# Reshaping an antibody against a polymer-forming cytoskeletal protein

The starting design is an antibody Fv modelled against a polymer-forming cytoskeletal protein from Candidatus Pelagibacteraceae.

Starting design: VH: QVQLQQSGAELSKPGASVKMSCKASGYGLRYVYMHWIKQRPGQGLEWIGYIYLKDGDTEYNQNFKDKATLTADKSSSTAYMELSSLTSEDSAVYYCAREHAFAFYWGQGTTLTVSS VL: DIQLTQSPSSLAVSAGDNVTMSCKSSQSLYSSKYKINILAWYQQKPGQSPKLLIYWASRRESGVPDRFTGSGSGTDFTLTISRVQVEDLAIYYCHQLYDGSTFGGGTKLEIK

Target: MVNKTKSVLVSDVKIKGNITEKESIIIDGEIEGNINAEIVETFENSFVKGNIKSKETVIGGKLKGNIDSDSVHIKKTADVDGAIKQKTLSIEEGSLLTIKTEIKK

In silico complex, binder last:
Amino acid sequence: MVNKTKSVLVSDVKIKGNITEKESIIIDGEIEGNINAEIVETFENSFVKGNIKSKETVIGGKLKGNIDSDSVHIKKTADVDGAIKQKTLSIEEGSLLTIKTEIKK
Amino acid sequence: QVQLQQSGAELSKPGASVKMSCKASGYGLRYVYMHWIKQRPGQGLEWIGYIYLKDGDTEYNQNFKDKATLTADKSSSTAYMELSSLTSEDSAVYYCAREHAFAFYWGQGTTLTVSS
Amino acid sequence: DIQLTQSPSSLAVSAGDNVTMSCKSSQSLYSSKYKINILAWYQQKPGQSPKLLIYWASRRESGVPDRFTGSGSGTDFTLTISRVQVEDLAIYYCHQLYDGSTFGGGTKLEIK
Repeated sequence: MVNKTKSVLVSDVKIKGNITEKESIIIDGEIEGNINAEIVETFENSFVKGNIKSKETVIGGKLKGNIDSDSVHIKKTADVDGAIKQKTLSIEEGSLLTIKTEIKK
Repeated sequence: QVQLQQSGAELSKPGASVKMSCKASGYGLRYVYMHWIKQRPGQGLEWIGYIYLKDGDTEYNQNFKDKATLTADKSSSTAYMELSSLTSEDSAVYYCAREHAFAFYWGQGTTLTVSS
Repeated sequence: DIQLTQSPSSLAVSAGDNVTMSCKSSQSLYSSKYKINILAWYQQKPGQSPKLLIYWASRRESGVPDRFTGSGSGTDFTLTISRVQVEDLAIYYCHQLYDGSTFGGGTKLEIK
């Protein structure tokens, strides 16, 4: 069955190592390593320890590490500790943030 | 996150065509699969088909191949469904839904009434 | 085509009761690629569009009360609502996206 092969789902696993996807990745598990995709989204139960590079990042879970993205959206369920390098940043009320930010040129 | 706004209610006559719209807004819109679902009054949910907004790729439920035509405008993140050769059996609420993480996030619905 | 069979078609209970409803699939919905069961549950209150309750068979959508529990795997799935409240009056649909898109026939929940 070839259906929606452009999204990669990581659930209920702990992964050590780097993950690269062409289009998008959705994370609801534990990742120790770096993530590269055009869209990176993390769900409420996720824990990412490492850096994210993307065009669009949506954080809904726990992140210890840095984000380098054109667009960053931090959901109210997020707990982010790290540096964010972005063109645009949107933060929902209720998120837990220990962050430094820098605008990309 | 993604919000879906559907076009308003339609009143049509048998034999006519109608085109309704579904606009996506919010975050995460780069890769959107937009589905359409029919629900007649007091009845269950019938999947019509989907369109991938990025490239216009479509798949249809066989029962709707000669009834529905799905199109999209990528620049406005808007999907369209045209229903042709309307009959009273086409009177229903039509939902658009964005597929995300193998689940549907639903629009508010467009009510179509076909009356003679 | 994958068929989903929901049971019961309807039930009526008192507020505070626990209820369980079933969704059975004609084929396994477990994806070894994604390590999830590709089944969702929706709630449709009168006059409203369907609302996502449960995805991947057992994951609760944000904002959904914890009295809603999804369980099961493969071909047999269950939605349990503990301590049912008056506002839970709705039709509940299961839905698969493993191969194409198929809805169950729904389970109508009424509160006495």

Binder residues are marked heavy or light and numbered sequentially along each chain, not by an antibody scheme. CDR-H1 lies across target Ile39, Glu56 and His73. The light chain meets target Leu9 and Phe43, while light Arg59 pairs with target Asp12 and Asp28.

Both the structures and the effects of each substitution are inferred from computer predictions, not measured. Each round starts from the best design so far, called the parent.

## Round 1

Light Arg59 forms two salt bridges, while light Gly100 has no stable target contact. With light Arg59Glu and Gly100Asp, is predicted binding tightened or loosened?

Seemingly neither, so the parent stays. Both bridges vanish, and the new acids only graze the target. Fresh packing elsewhere on target Met1 and Val2 may compensate.

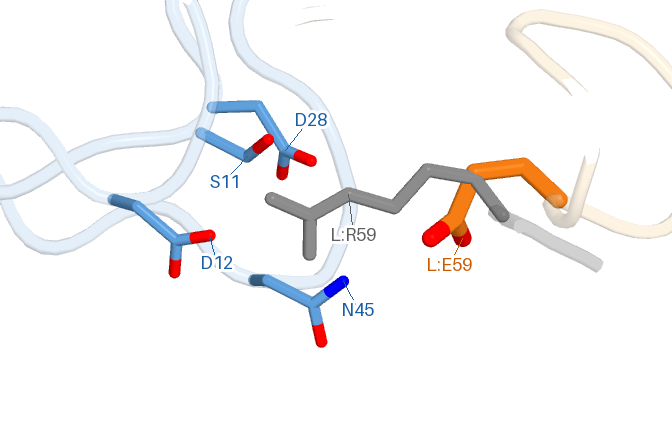
Light Arg59Glu, with the old side chain in gray, the new one in orange, and target Ser11, Asp12, Asp28 and Asn45 in blue. Dashes in these pictures mark polar contacts in a single prediction; the text goes by what most predictions agree on, which may be fewer bonds.

## Round 2

Heavy Tyr52 brushes target Glu23. Is heavy Tyr52Ala predicted to improve on the parent?

No, they are roughly equal, and tyrosine stays. Alanine makes no lasting contact, which suggests the ring contributes little in this pose.

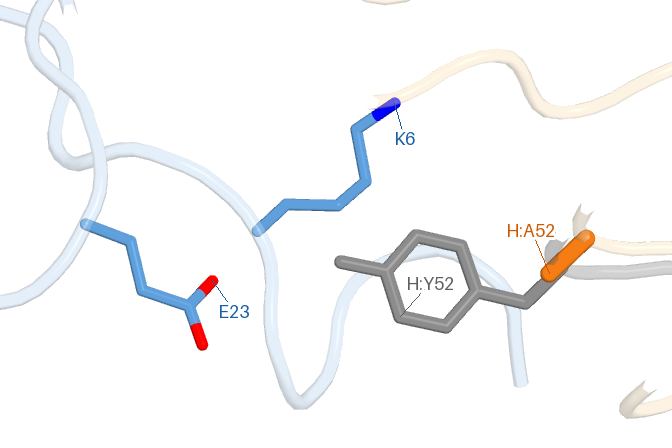
Heavy Tyr52Ala with target Lys6 and Glu23.

## Round 3

Light Tyr34, in CDR-L1, hydrogen-bonds to the backbone of target Ser7 and rests against Leu9. Does light Tyr34Asn favour or disfavour predicted binding?

It favours binding and is carried forward. The pose shifts: asparagine packs against target Val8 and bonds to its backbone, while light Lys33 bonds to the backbone of target Lys6. A short amide probably lets the loop settle along this strand.

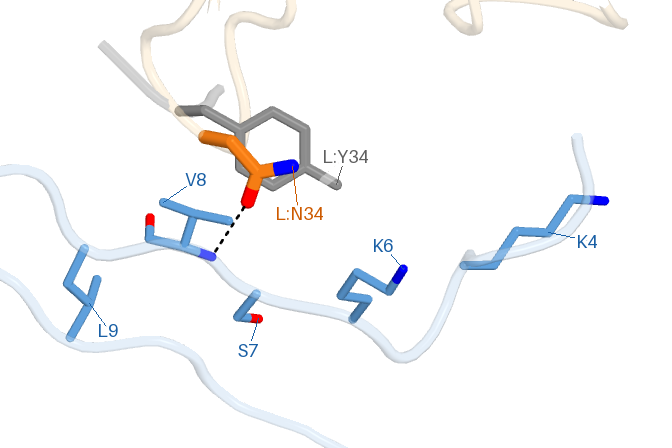
Light Tyr34Asn with target Lys6, Ser7, Val8 and Leu9.

## Round 4

Light Trp56, in CDR-L2, covers target Val8, Val10 and Phe43. With light Trp56Asp, is modelled binding tightened or loosened?

Greatly loosened, by the look of it, so tryptophan stays. Aspartate hydrogen-bonds to target Ser11, but the pose moves and contacts with target Lys6 disappear. A small acid is probably a poor cover for this hydrophobic patch.

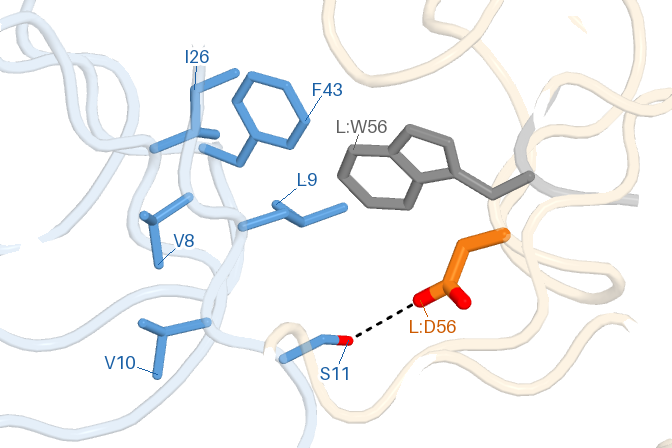
Light Trp56Asp with target Val8, Val10, Ser11 and Phe43.

## Round 5

Heavy Arg30, in CDR-H1, lies against target Lys55. Would heavy Arg30Thr be a predicted improvement?

No, it is about level and is set aside. Threonine touches target Ile39 and hydrogen-bonds to Glu56, apparently an even trade.

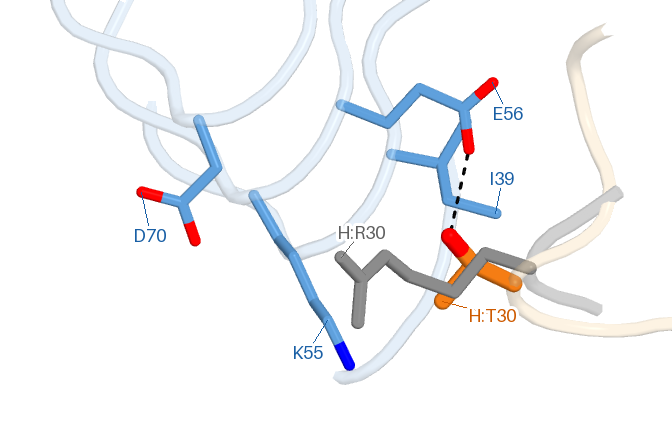
Heavy Arg30Thr with target Ile39, Lys55 and Glu56.

## Round 6

Heavy Tyr27 rests on target Val58 and His73, and light Lys33 bonds to the backbone of target Lys4 and Lys6. Do heavy Tyr27Glu and light Lys33Arg favour or disfavour predicted binding?

They disfavour it and are dropped. The glutamate only skims target His73. The arginine gains a salt bridge to target Glu21 but loses the Lys4 bond. Lost ring packing is a plausible cost, though either substitution could be responsible.

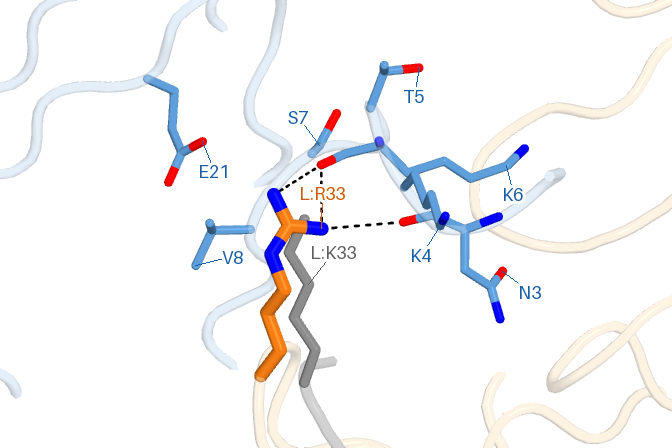
Light Lys33Arg with target Lys4, Lys6 and Glu21.

## Round 7

Heavy Arg30 still meets target Lys55, and heavy Tyr33 grazes target Val2. With heavy Arg30Thr and Tyr33Glu, is computed binding tightened or loosened?

Tightened, it appears, and both are kept. Threonine again contacts target Ile39 and Glu56, while glutamate just reaches target Met1 and Val2. Since threonine alone is neutral, the glutamate seems to matter, by itself or in combination. Its charge may suit the target's lysine-rich amino terminus.

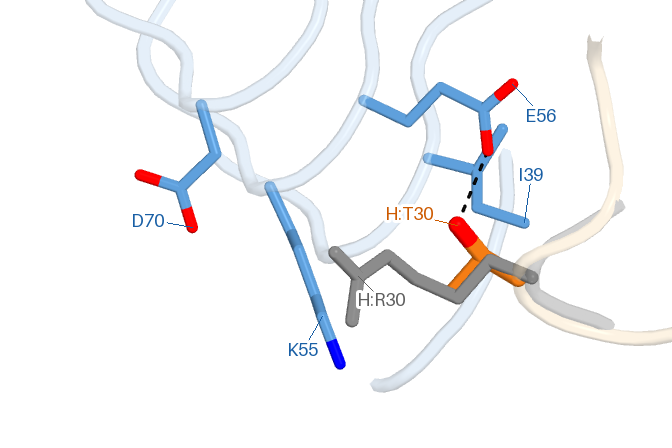
Heavy Arg30Thr with target Ile39, Lys55 and Glu56.

## Round 8

Heavy Glu59 brushes target Met1, and the framework residue light Tyr55 leans on target Phe43. Are heavy Glu59Asp and light Tyr55Asn predicted to improve the parent?

No, they are a step backward and are discarded. Aspartate remains peripheral, asparagine loses hold of the target, and light Lys33 gives up its backbone bonds. Losing the aromatic contact is the likelier cause, but it is not tested alone.

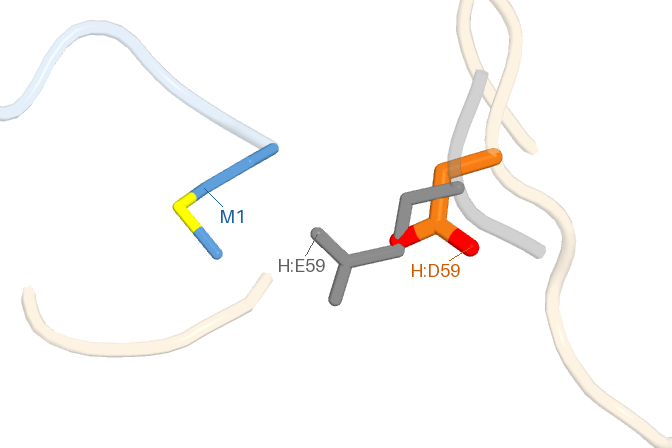
Heavy Glu59Asp with target Met1.

## Round 9

Light Lys35 skims target Val10, while light Glu61 has no regular target partner. Do light Lys35Arg and Glu61Asp favour or disfavour modelled binding?

They favour it, and both join the parent. Arginine forms a salt bridge with target Asp12, while the new aspartate stays out of contact. The guanidinium's fit to a carboxylate could explain the gain, although the two substitutions cannot be separated here.

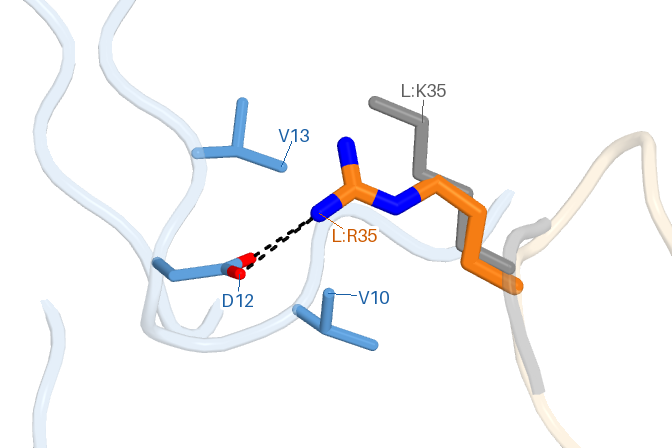
Light Lys35Arg with target Val10, Asp12 and Val13.

## Round 10

Light Asn34 now bonds to the backbone of target Lys6 and Val8, and light Arg35 pairs with target Asp12. With light Asn34Tyr and Arg35Lys, is predicted binding tightened or loosened?

Sharply loosened, it seems, so neither is kept. Tyrosine and lysine merely pack against target Val8 and Val10, respectively. The missing hydrogen bonds and salt bridge probably account for the drop.

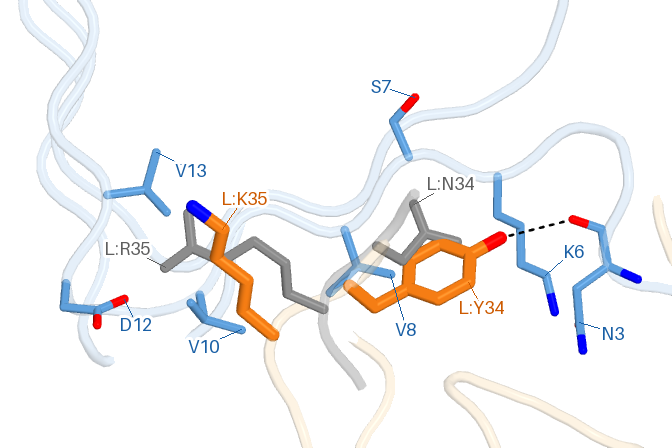
Light Asn34Tyr and Arg35Lys with target Lys6, Val8, Val10 and Asp12.

## Round 11

Heavy Tyr27 spans target Val58 and His73. Is heavy Tyr27Leu expected to be an improvement?

No, it is a step backward, and tyrosine remains. Leucine keeps target His73 but misses Val58, and heavy Thr30 loses target Ile39. The ring's reach seems to matter beyond simple hydrophobicity.

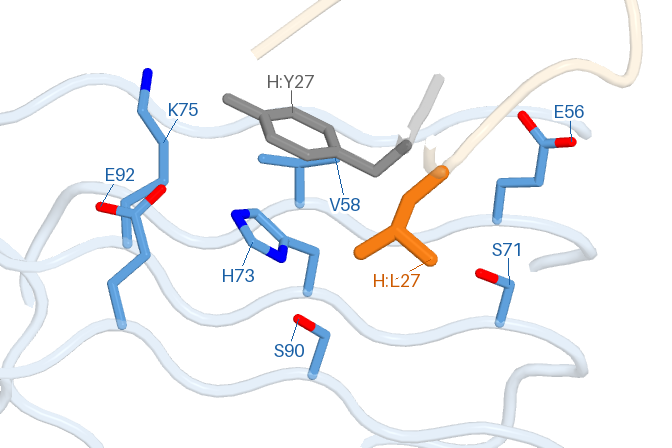
Heavy Tyr27Leu with target Glu56, Val58 and His73.

## Round 12

Heavy Glu33 sits against target Val2, and light Asn34 makes its two backbone bonds. Do heavy Glu33Tyr and light Asn34Tyr favour or disfavour computed binding?

They strongly disfavour it, and the parent stands. Heavy Tyr33 only grazes target Thr5. Light Tyr34 keeps the bond to target Lys6 but not to Val8, and light Lys33 loses both of its own. With rounds 3 and 10, this suggests tyrosine disrupts the loop's backbone pairing, though the heavy substitution may contribute.

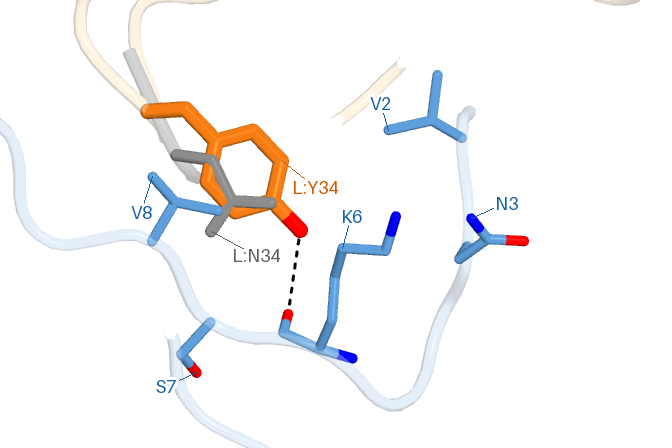
Light Asn34Tyr with target Lys6, Ser7 and Val8.

## Round 13

Heavy Tyr27 covers target Val58 and His73, while light Arg59 bridges to target Asp28 and Glu44 and touches Phe43. Are heavy Tyr27Gln and light Arg59Ser a predicted improvement?

No, they are a large step backward and are dropped. Glutamine retains only target His73, and serine makes no stable contact. Both losses may count, although round 1 tolerates replacing this arginine in the earlier pose.

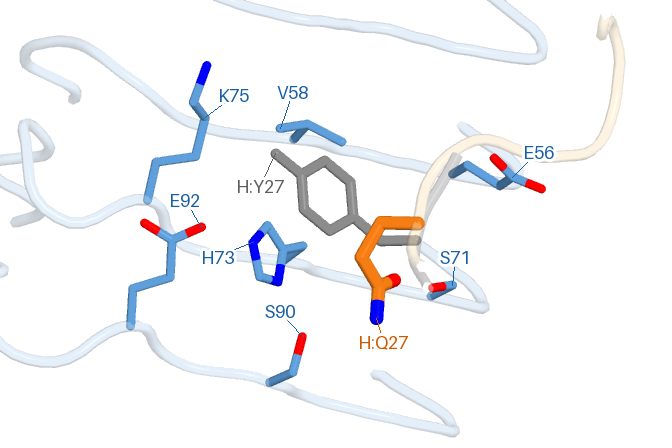
Heavy Tyr27Gln with target Glu56, Val58 and His73.

## Round 14

Heavy Val32, in CDR-H1, has no lasting target contact. With heavy Val32Tyr, is predicted binding tightened or loosened?

Tightened, by the look of it, and the substitution is kept. Tyrosine also stays out of contact, but heavy Tyr31 gains a hydrogen bond to target Lys55, and heavy Tyr52 and Lys54 engage target Glu23. The effect looks indirect, perhaps because the larger side chain repositions nearby loops.

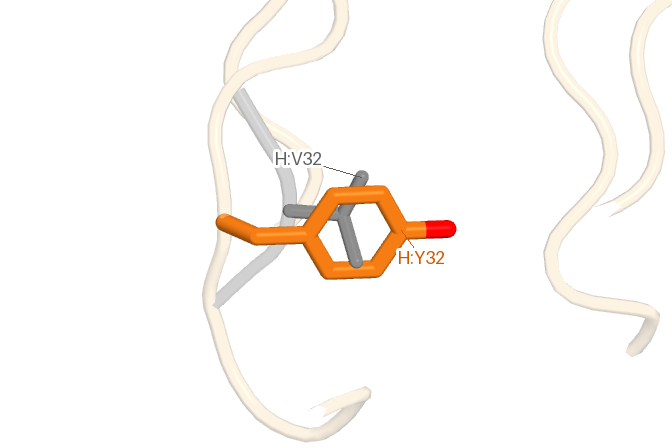
Heavy Val32Tyr, with no target residue near enough to draw.

## Round 15

Heavy Glu33 and Tyr50 hydrogen-bond to the backbone of target Val2 and Met1, respectively. Do heavy Glu33Tyr and Tyr50His favour or disfavour modelled binding?

They disfavour it and are discarded. The new tyrosine meets target Lys6 and Glu23, histidine holds no contact, and heavy Gly28 and Thr30 lose hydrogen bonds to target Glu56. Those losses and the released amino terminus probably outweigh the gains, with neither substitution singled out.

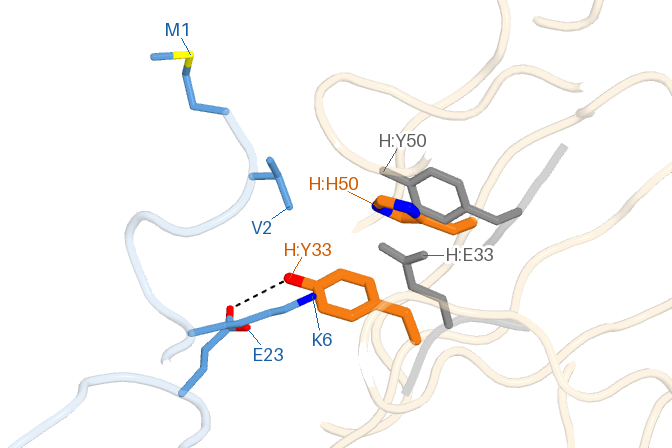
Heavy Glu33Tyr and Tyr50His with target Met1, Val2, Lys6 and Glu23.

## What the predictions favour

The round 14 design is best overall, ranking far above the start with a confidently predicted interface. It carries heavy Arg30Thr, Val32Tyr and Tyr33Glu, and light Tyr34Asn, Lys35Arg and Glu61Asp.

Final design: VH: QVQLQQSGAELSKPGASVKMSCKASGYGLTYYEMHWIKQRPGQGLEWIGYIYLKDGDTEYNQNFKDKATLTADKSSSTAYMELSSLTSEDSAVYYCAREHAFAFYWGQGTTLTVSS VL: DIQLTQSPSSLAVSAGDNVTMSCKSSQSLYSSKNRINILAWYQQKPGQSPKLLIYWASRRDSGVPDRFTGSGSGTDFTLTISRVQVEDLAIYYCHQLYDGSTFGGGTKLEIK

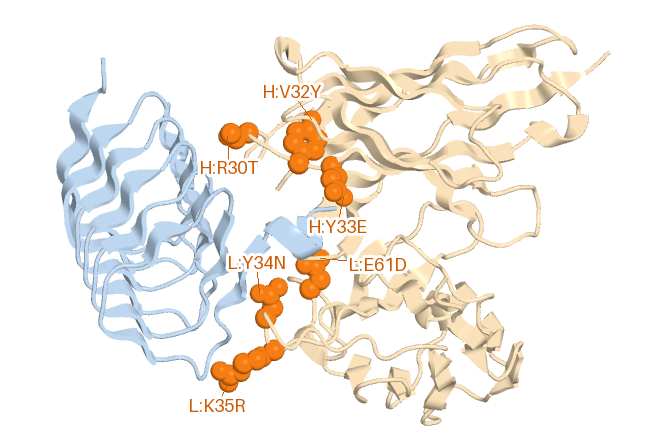
The final complex, with the target in pale blue, the binder in pale orange and side chains changed from the start as orange spheres.

On the light chain, the predictions favour Asn34 and Lys33 hydrogen-bonding to the target backbone between Lys4 and Val8. They also favour aromatic cover, with light Trp56 on target Val8 and Phe43. Paired substitutions give less certain support to light Tyr55 on target Phe43, and to light Arg35 and Arg59 opposite target Asp12 and Asp28.

On the heavy chain, they favour the Tyr27 ring across target Val58 and His73, a supporting Tyr32, and probably acidic Glu33 by the target's amino terminus. Heavy Gly28 and Thr30 hydrogen-bond to target Glu56, while heavy Tyr52 and Lys54 hold target Glu23.

The clearest things to avoid are tyrosine at light 34, a small acid at light 56, and loss of the ring at heavy 27.